The target was ribonuclease Z from Flavobacterium, or possibly a single domain of it. Its site comprised an acidic helix interspersed with nonpolar side chains, a short valine-rich strand and the neighbouring loops. The binder was a nanobody, numbered here sequentially along its chain.

Target sequence: MKVEAHGHTNILKDTQGDLTAFIMKVSHEHKSFSDKNLVVDLSAHQSLTKKHLIEFTPLCRMHSKGKKSFVIVCENVNFTEMPKELVVVPTRQEALDLIEMDEIERDLGF

Starting nanobody: DVQLQASGGGSVQAGGSLRLSCVASQNIEDFRYLGWYRQVPGSQRERVALIGKGPELLAGSVEGRFTISRDNAKNSIYLQMNNLKPEDSAVYYCRAVLNFPYWGQGTQVTVSS

Predicted structure:
């Protein structure tokens, strides 16, 4: 797992190719990430499906309790029919754009 | 599913103005954010402007020249582009984000020297 800090956001990238192990590792270490927004970068994975992404739902809920954004970066997935709590975008830049808007709205009380 | 219809592109001389419109097929109050991106051939799409429930976010290169707005009654957002420069020439895309992004068809903006 690779961790890159970008201001109030950590970008977590799976380097091992085992998505279940990645989710378990981030969940186990979540206290270390709970004070920042999270981007989960899955761009190195190919052939991911809706079922794969739904497995992030418990981690997303746990992170959102701290009022920090959680965004998945994943290309080549059908974005329709995703659970509403799972925010999925195709690029890191789009994830950072959404997080910037989320932070402004939280700071203003929206 | 969600459809976004962009219009208002065209050709204009440097220093001129254009107004882009985007109409959504559903109530725009349902979206987390709406906005405009632009793309020059061979490059990635870049953010131009986003609008949320309250705040707006403009790219530094267009701040002071472009204004984004929304009209909830018309399910529309607008991009008012003033003092246009040749570097603003691109295909402009309307974008809406619910839990993932939707794209409209592009509208071409061409600014001549």
């Amino acid at each position: 797992m690779k961790v890159e800090a970008h201001g109030h956001t950590n970008i977590l990238k799976d380097t091992q190719g085992d998505l279940t192990a990645f989710i378990m590792k981030v969940s186990h270490e979540h206290k270390s990430f709970s004070d920042k927004n999270l981007v989960v970068d899955l761009s190195a994975h190919q052939s991911l499906t809706k079922k794969h992404l739904i497995e992030f739902t418990p981690l997303c809920r746990m992170h959102s309790k701290g009022k920090k954004s959680f965004v998945i970066v994943c290309e080549n997935v059908n974005f329709t029919e995703m659970p509403k709590e799972l925010v999925v975008v195709p690029t890191r830049q789009e994830a950072l754009d959404l997080i910037e808007m989320d932070e402004i709205e939280r700071d203003l009380g929206f | 599913d969600v459809q976004l219809q962009a219009s208002g592109g065209g050709s204009v001389q440097a220093g001129g103005s254009l107004r882009l419109s985007c109409v959504a097929s559903q109530n725009i109050e349902d979206f987390r954010y709406l906005g405009w991106y632009r793309q020059v051939p061979g490059s990635q799409r870049e953010r131009v402007a986003l609008i949320g429930k309250g705040p707006e976010l403009l790219a530094g290169s267009v701040e002071g020249r472009f204004t984004i707005s929304r009209d909830n009654a018309k399910n529309s957002i607008y991009l008012q582009m003033n003092n246009l420069k040749p570097e603003d020439s691109a295909v402009y895309y309307c974008r809406a984000v619910l839990n993932f992004p939707y794209w409209g068809q592009g509208t071409q903006v061409t600014v001549s020297s």

The nanobody's CDR1 and CDR2 loops, helped by its framework, lay against the target helix from Glu94 to Leu108, while CDR3 met the strand at Val87 to Val89 and the loop before it. Nothing was measured in the laboratory: all structures were predicted, and each effect was judged by a computed interface score. Every design was built on and compared with the best so far, called the baseline.

## Design 1: G52N, L57W and F100L

Together, G52N, L57W and F100L were predicted to weaken binding. In the baseline, binder Gly52 had grazed target Met101 and Glu105, binder Leu57 had rested on target Glu100 and Met101, and binder Phe100 on target Phe79 and Thr80. The variant could not be placed reliably, and no single swap could be blamed.

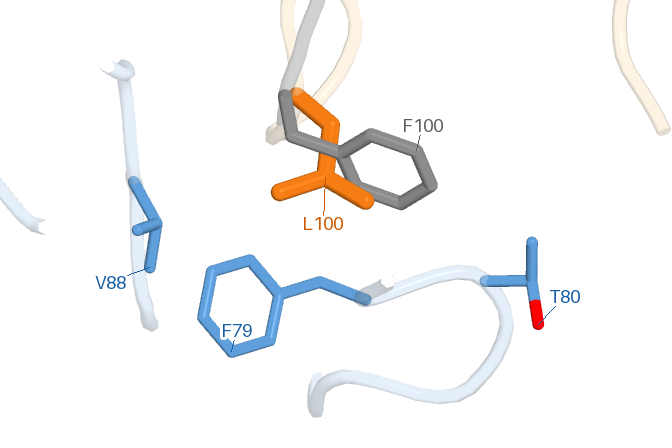
F100L near Phe79, Thr80 and Val88, with the old side chain gray, the new one orange and target residues blue. These views use one predicted model apiece and draw its polar contacts as dashes; the text goes by what most predictions agree on, which may be fewer bonds.

## Design 2: L57I, F100I and P101D

The combination of L57I, F100I and P101D was inferior by the score and gave no dependable complex. Binder Pro101 had lain against target Val89, so aspartate may have brought charge to a nonpolar contact, although the two isoleucines could also have contributed.

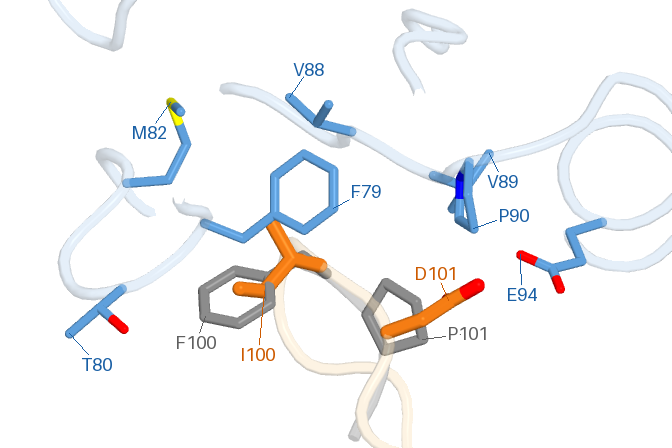
F100I and P101D with target Phe79, Val88, Val89 and Glu94.

## Design 3: Y33M, R95A and N99D

Y33M, R95A and N99D were jointly predicted to be damaging, and the binding mode became uncertain. Binder Tyr33 had hydrogen-bonded to target Asp102, binder Arg95 had paired with target Glu94, and binder Asn99 had bonded to the backbone of target Met82 and Pro83. None of the replacement side chains could readily donate such bonds.

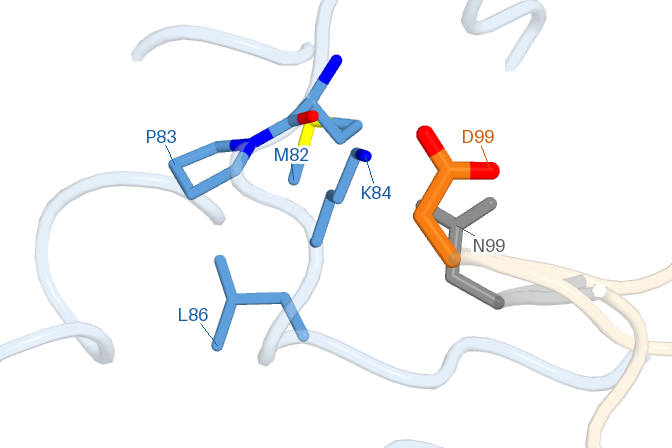
N99D beside target Met82, Pro83, Lys84 and Leu86.

## Design 4: L57I, N99Q and F100I

L57I, N99Q and F100I were predicted to be tolerated, and the baseline stayed. Binder Gln99 preserved asparagine's hydrogen bonds and added one to the backbone of target Lys84, while binder Ile57 additionally reached target Ile104. Against this, binder Ile100 lost target Thr80 and binder Tyr33 lost its bonds to target Asp102. Design 2 shared both isoleucines, which cast suspicion on its P101D, unless glutamine compensated here.

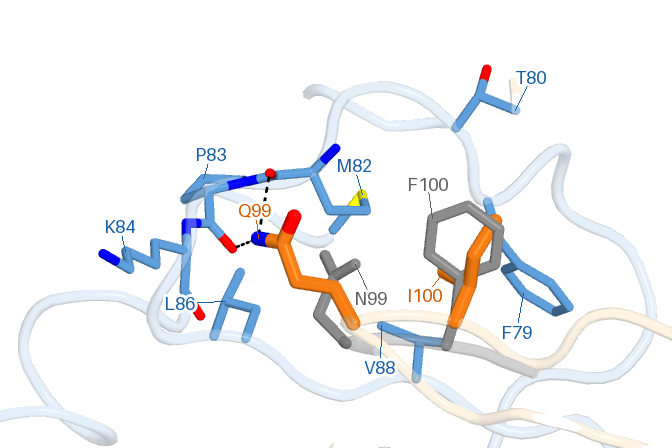
N99Q and F100I with target Phe79, Met82, Pro83 and Lys84.

## Design 5: R32Y

On its own, R32Y was predicted to weaken binding. Binder Arg32 had formed a salt bridge with target Asp102, which neutral tyrosine could not reproduce. That loss may explain why no credible arrangement emerged in this background.

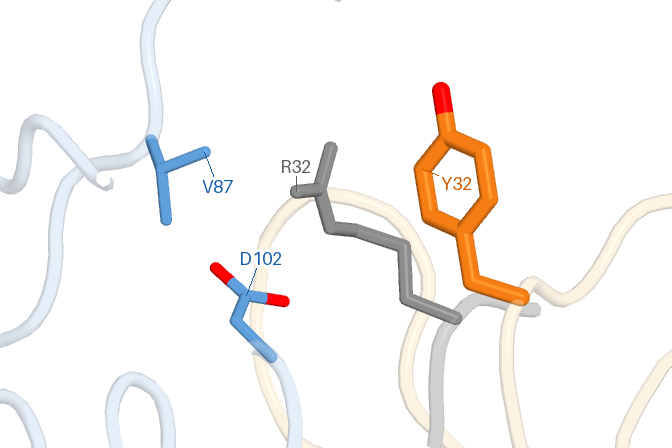
R32Y near target Val87 and Asp102.

## Design 6: L57M

L57M left the score essentially unchanged and was not retained. Binder Met57 covered target Glu100 and Met101 as leucine had and extended to Ile104, while binder Pro55 slipped off target Leu108. The position appeared to accept several aliphatic shapes.

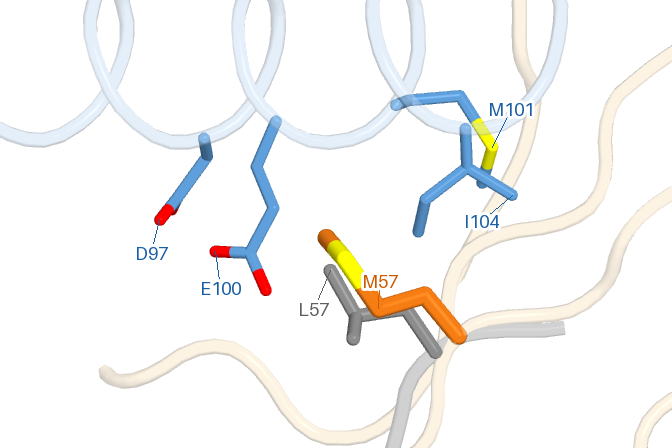
L57M alongside target Glu100, Met101 and Ile104.

## Design 7: G54E, N99K and F100W

The design carrying G54E, N99K and F100W was inferior by the score, with no trustworthy pose. Binder Gly54 had lain close to target Glu105, where another carboxylate might be repelled. Lysine also replaced the hydrogen-bonding amide of binder Asn99, and tryptophan enlarged binder Phe100, so the cause remained open.

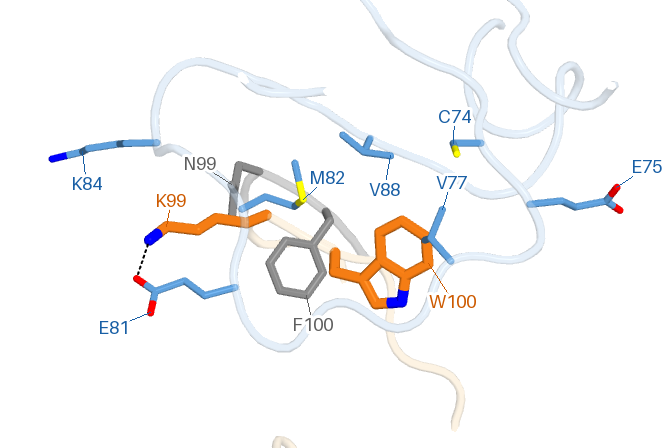
N99K and F100W among target Val77, Glu81, Met82, Lys84 and Val88.

## Design 8: G52Y

G52Y was predicted to be damaging. Binder Gly52 had just brushed target Met101 and Glu105, and the variant found no convincing placement. An aromatic ring probably demanded more room than existed beside the helix.

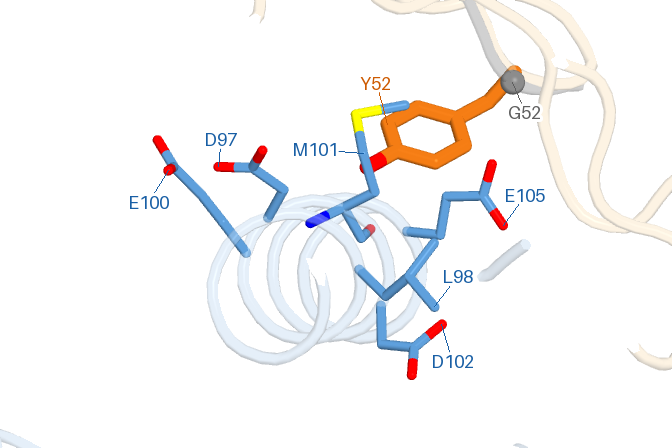
G52Y laid onto the earlier design's pose, near target Leu98, Met101, Asp102 and Glu105.

## Design 9: R32G, G52P and F100I

Weaker binding was predicted for R32G, G52P and F100I, again without a reliable complex. The swaps removed the side chain that bridged to target Asp102, stiffened CDR2 beside the helix and took an aromatic ring from target Phe79. Their effects could not be separated.

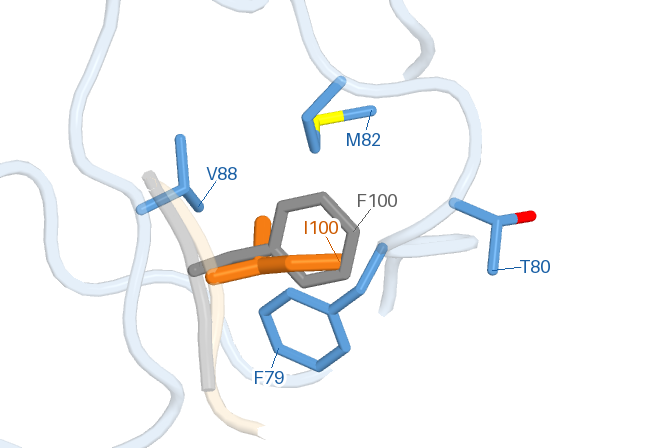
F100I near target Phe79, Thr80, Met82 and Val88.

## Design 10: K53N

K53N was predicted to be tolerated but did not replace the baseline. Binder residue 53 bonded to target Glu105 through its backbone both before and after, which plausibly made the side chain unimportant. Nearby, binder Pro55 exchanged target Leu108 for Met101.

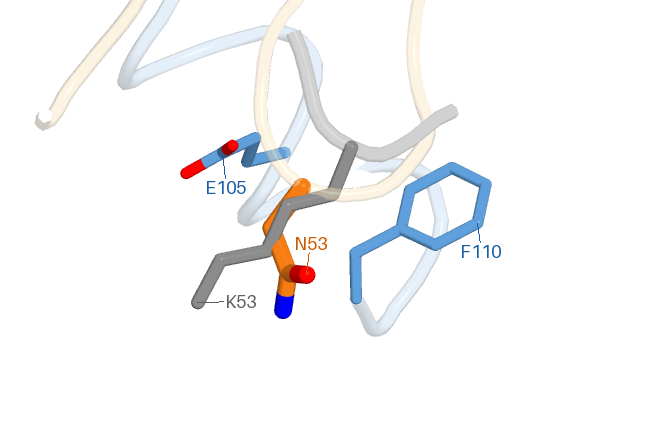
K53N beside target Glu105 and Phe110.

## Design 11: P101V

P101V was predicted to strengthen binding greatly and became the baseline. Like proline, binder Val101 lay against target Val89, but its neighbours shifted. Binder Phe100 gained target Asn78, and binder Asn99 now rested on target Met82 and bonded to the backbone of Leu86, giving up its bond to Met82 and its contact with Lys84. Binder Tyr37 lost a hydrogen bond to target Asp97. Removing proline's ring may have let CDR3 settle better along the strand.

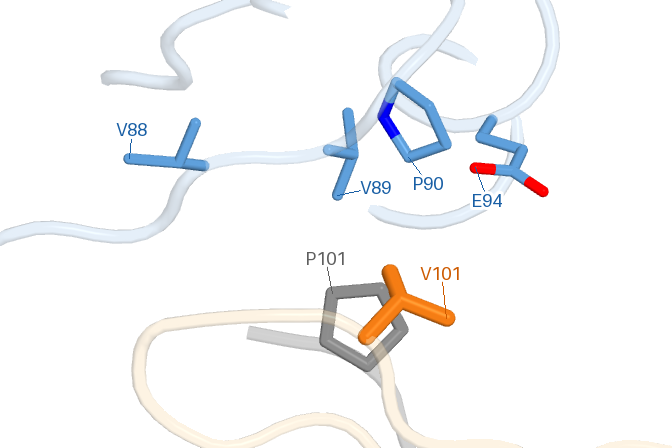
P101V with target Val88, Val89, Pro90 and Glu94.

## Design 12: N99G

N99G was far inferior by the score. Binder Gly99 kept the main-chain pairing with target Val88 but lost asparagine's packing on Met82 and its bonds to the backbone of Pro83 and Leu86. The amide thus seemed to anchor CDR3 to the target loop, consistent with the earlier tolerance of glutamine.

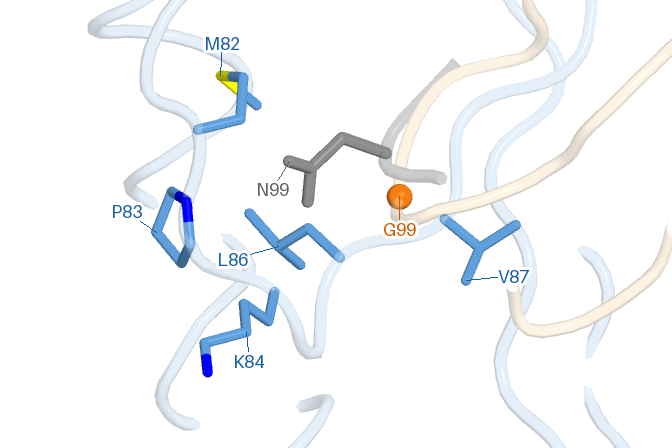
N99G near target Met82, Pro83, Leu86 and Val87.

## Design 13: Y33R

Y33R was predicted to be advantageous and was carried forward. Binder Tyr33 had packed along the helix and hydrogen-bonded to target Asp102. Arginine still covered target Leu98 and Met101, bonded to the Leu98 backbone and formed salt bridges with both Asp102 and Glu105. Its aliphatic stem and positive tip apparently suited this mixed surface, although binder Arg47 lost its bridge to target Glu100.

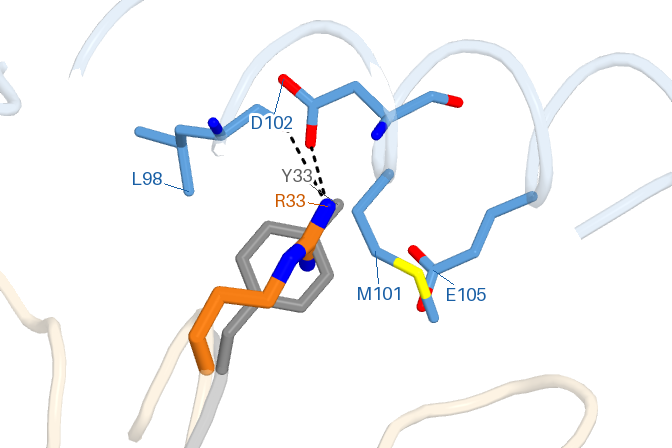
Y33R facing target Leu98, Met101, Asp102 and Glu105.

## Design 14: P55G

P55G alone was predicted to weaken binding. Binder Pro55 had leaned on target Leu108, whereas glycine made no lasting contact. A small nonpolar contact was therefore lost with nothing in return, and the loop may also have loosened.

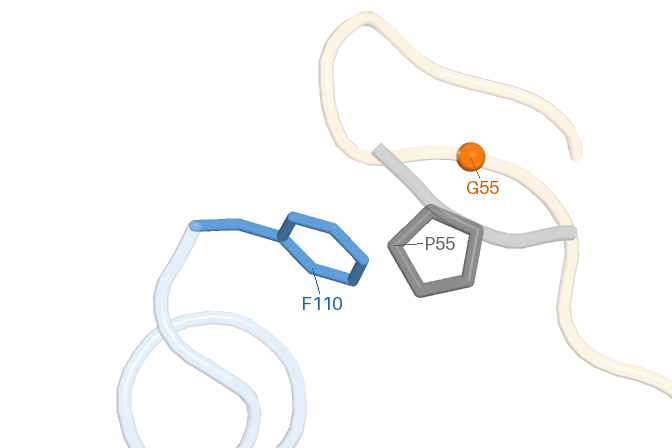
P55G near target Phe110, with the old binder laid onto the new pose.

## Design 15: R32Y, P55G and E56T

R32Y, P55G and E56T together were superior by the score and formed the next baseline. Binder Tyr32 retained arginine's packing on target Val87 and Leu98, and it replaced the salt bridge to Asp102 with packing and a hydrogen bond. Binder Gly55 gave up target Leu108 but bonded through its backbone to Glu105. Binder Thr56 lightly met target Met101 and Ile104, where glutamate had made no stable contact, and binder Arg47 and Leu50 regained target Asp97.

Both R32Y and P55G had scored worse alone, so context mattered. Binder Arg33 now supplied a charge for target Asp102, perhaps freeing position 32, and E56T removed a negative charge near the acidic helix. Neither explanation was tested in isolation.

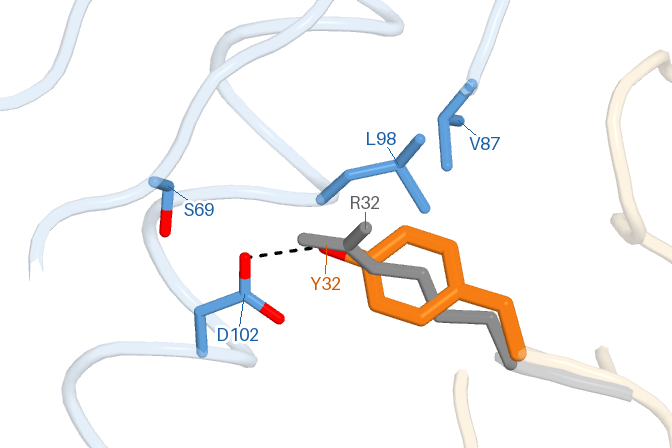
R32Y with target Val87, Leu98 and Asp102.

## Design 16: G52D

G52D was predicted to be severely damaging, and no well-defined complex remained. Where binder Gly52 had skimmed target Met101 and Glu105, aspartate introduced both bulk and a charge likely to be repelled.

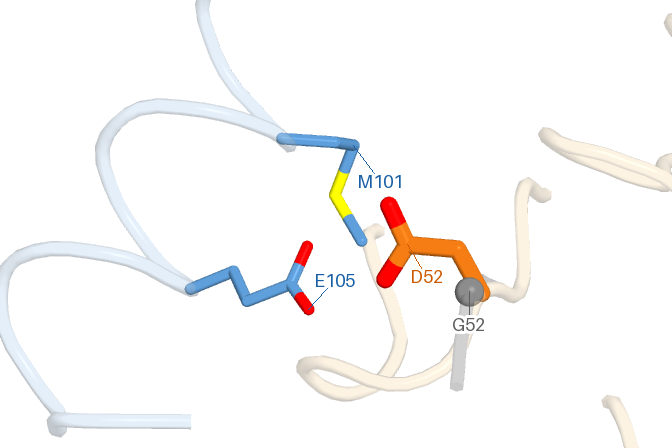
G52D beside target Met101 and Glu105.

## Design 17: G52H

A large loss of binding was predicted for G52H, which likewise could not be positioned with confidence. Since histidine and tyrosine carried no negative charge, repulsion could not be the common cause at binder position 52. More likely, the loop needed glycine's small size or backbone freedom next to target Met101 and Glu105.

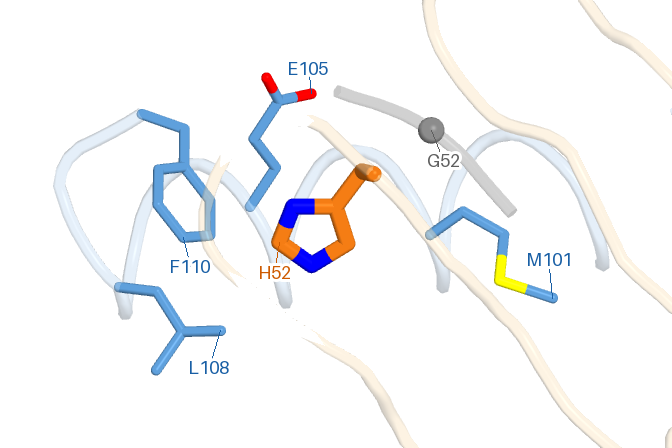
G52H near target Met101, Glu105, Leu108 and Phe110.

## Design 18: F100N

F100N was markedly inferior by the score. In this baseline, binder Phe100 filled a largely hydrophobic pocket of target Leu53, Val77, Asn78, Phe79, Met82 and Val88. Asparagine packed only on Asn78 and bonded to the Phe79 backbone. Binder Asn99 also traded two bonds to the target backbone for one, and binder Tyr102 lost its bond to target Asn78. A small polar residue probably left the pocket underfilled; isoleucine had been tolerated in design 4, but it was nonpolar and the contact then was less extensive.

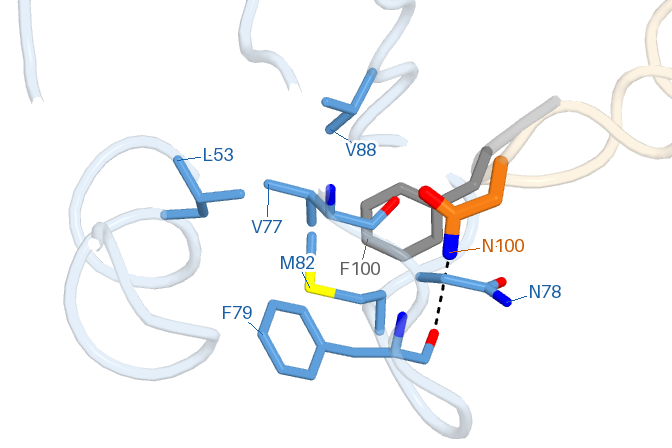
F100N among target Leu53, Val77, Asn78, Phe79, Met82 and Val88.

## Design 19: G54L

G54L was predicted to weaken binding. Binder Leu54 kept glycine's backbone bond to target Glu105 and added packing against that residue, so the contacts did not explain the decline. The turn may simply have favored glycine's flexibility.

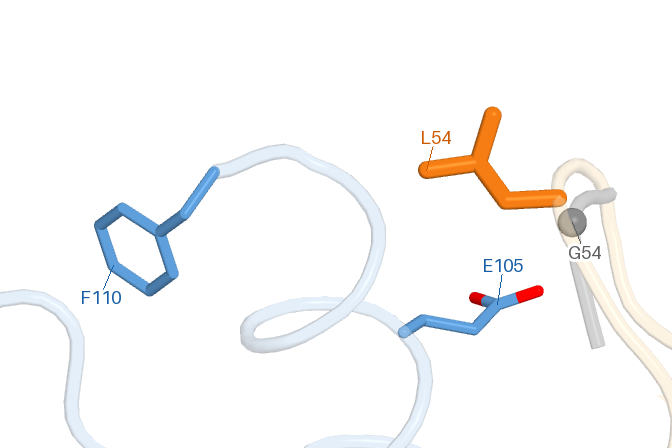
G54L next to target Glu105 and Phe110.

## The resulting nanobody

Design 15 was the best overall, carrying R32Y, Y33R, P55G, E56T and P101V. It was far superior to the starting nanobody by the score, and its interface was predicted with confidence.

Final sequence: DVQLQASGGGSVQAGGSLRLSCVASQNIEDFYRLGWYRQVPGSQRERVALIGKGGTLLAGSVEGRFTISRDNAKNSIYLQMNNLKPEDSAVYYCRAVLNFVYWGQGTQVTVSS

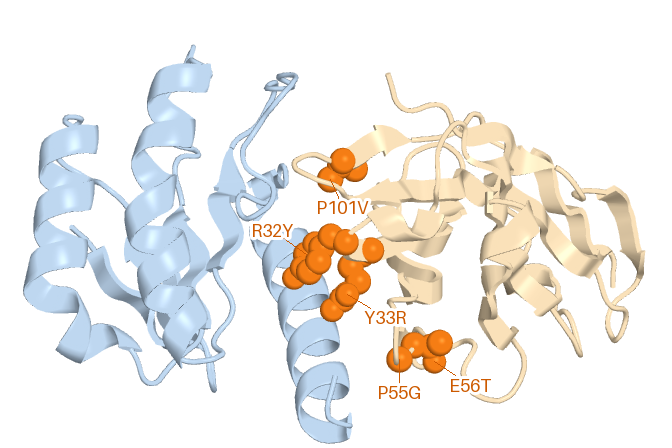
The whole final complex, with the target pale blue, the binder pale orange and the side chains that differ from the start as orange spheres.

At the target's strand and loop, the predictions favored a CDR3 with an amide at position 99 to bond to the target backbone, a large hydrophobic residue such as phenylalanine at 100 to fill the pocket around target Phe79 and Met82, and valine rather than proline at 101 against target Val89.

Along the helix, they favored positive charge combined with nonpolar packing. Binder Arg33 paired with target Asp102 and Glu105, and the retained Arg47 and Arg95 paired with target Asp97 and Glu94. Binder Leu50, Leu57 and Val97 covered the helix around target Leu98, Met101 and Ile104, with some latitude at position 57. CDR2 held target Glu105 through the backbone of residues 53 to 55, with glycine preferred at 52 and 54.

The predictions argued against every side chain tried at binder position 52, leucine at 54, loss of the amide at 99 and a small polar residue at 100. Added negative charge appeared only in designs that scored worse, though mostly alongside other swaps. Tyr32 and Gly55 were favored only as a set with Thr56, in a binder that already carried Arg33 and Val101.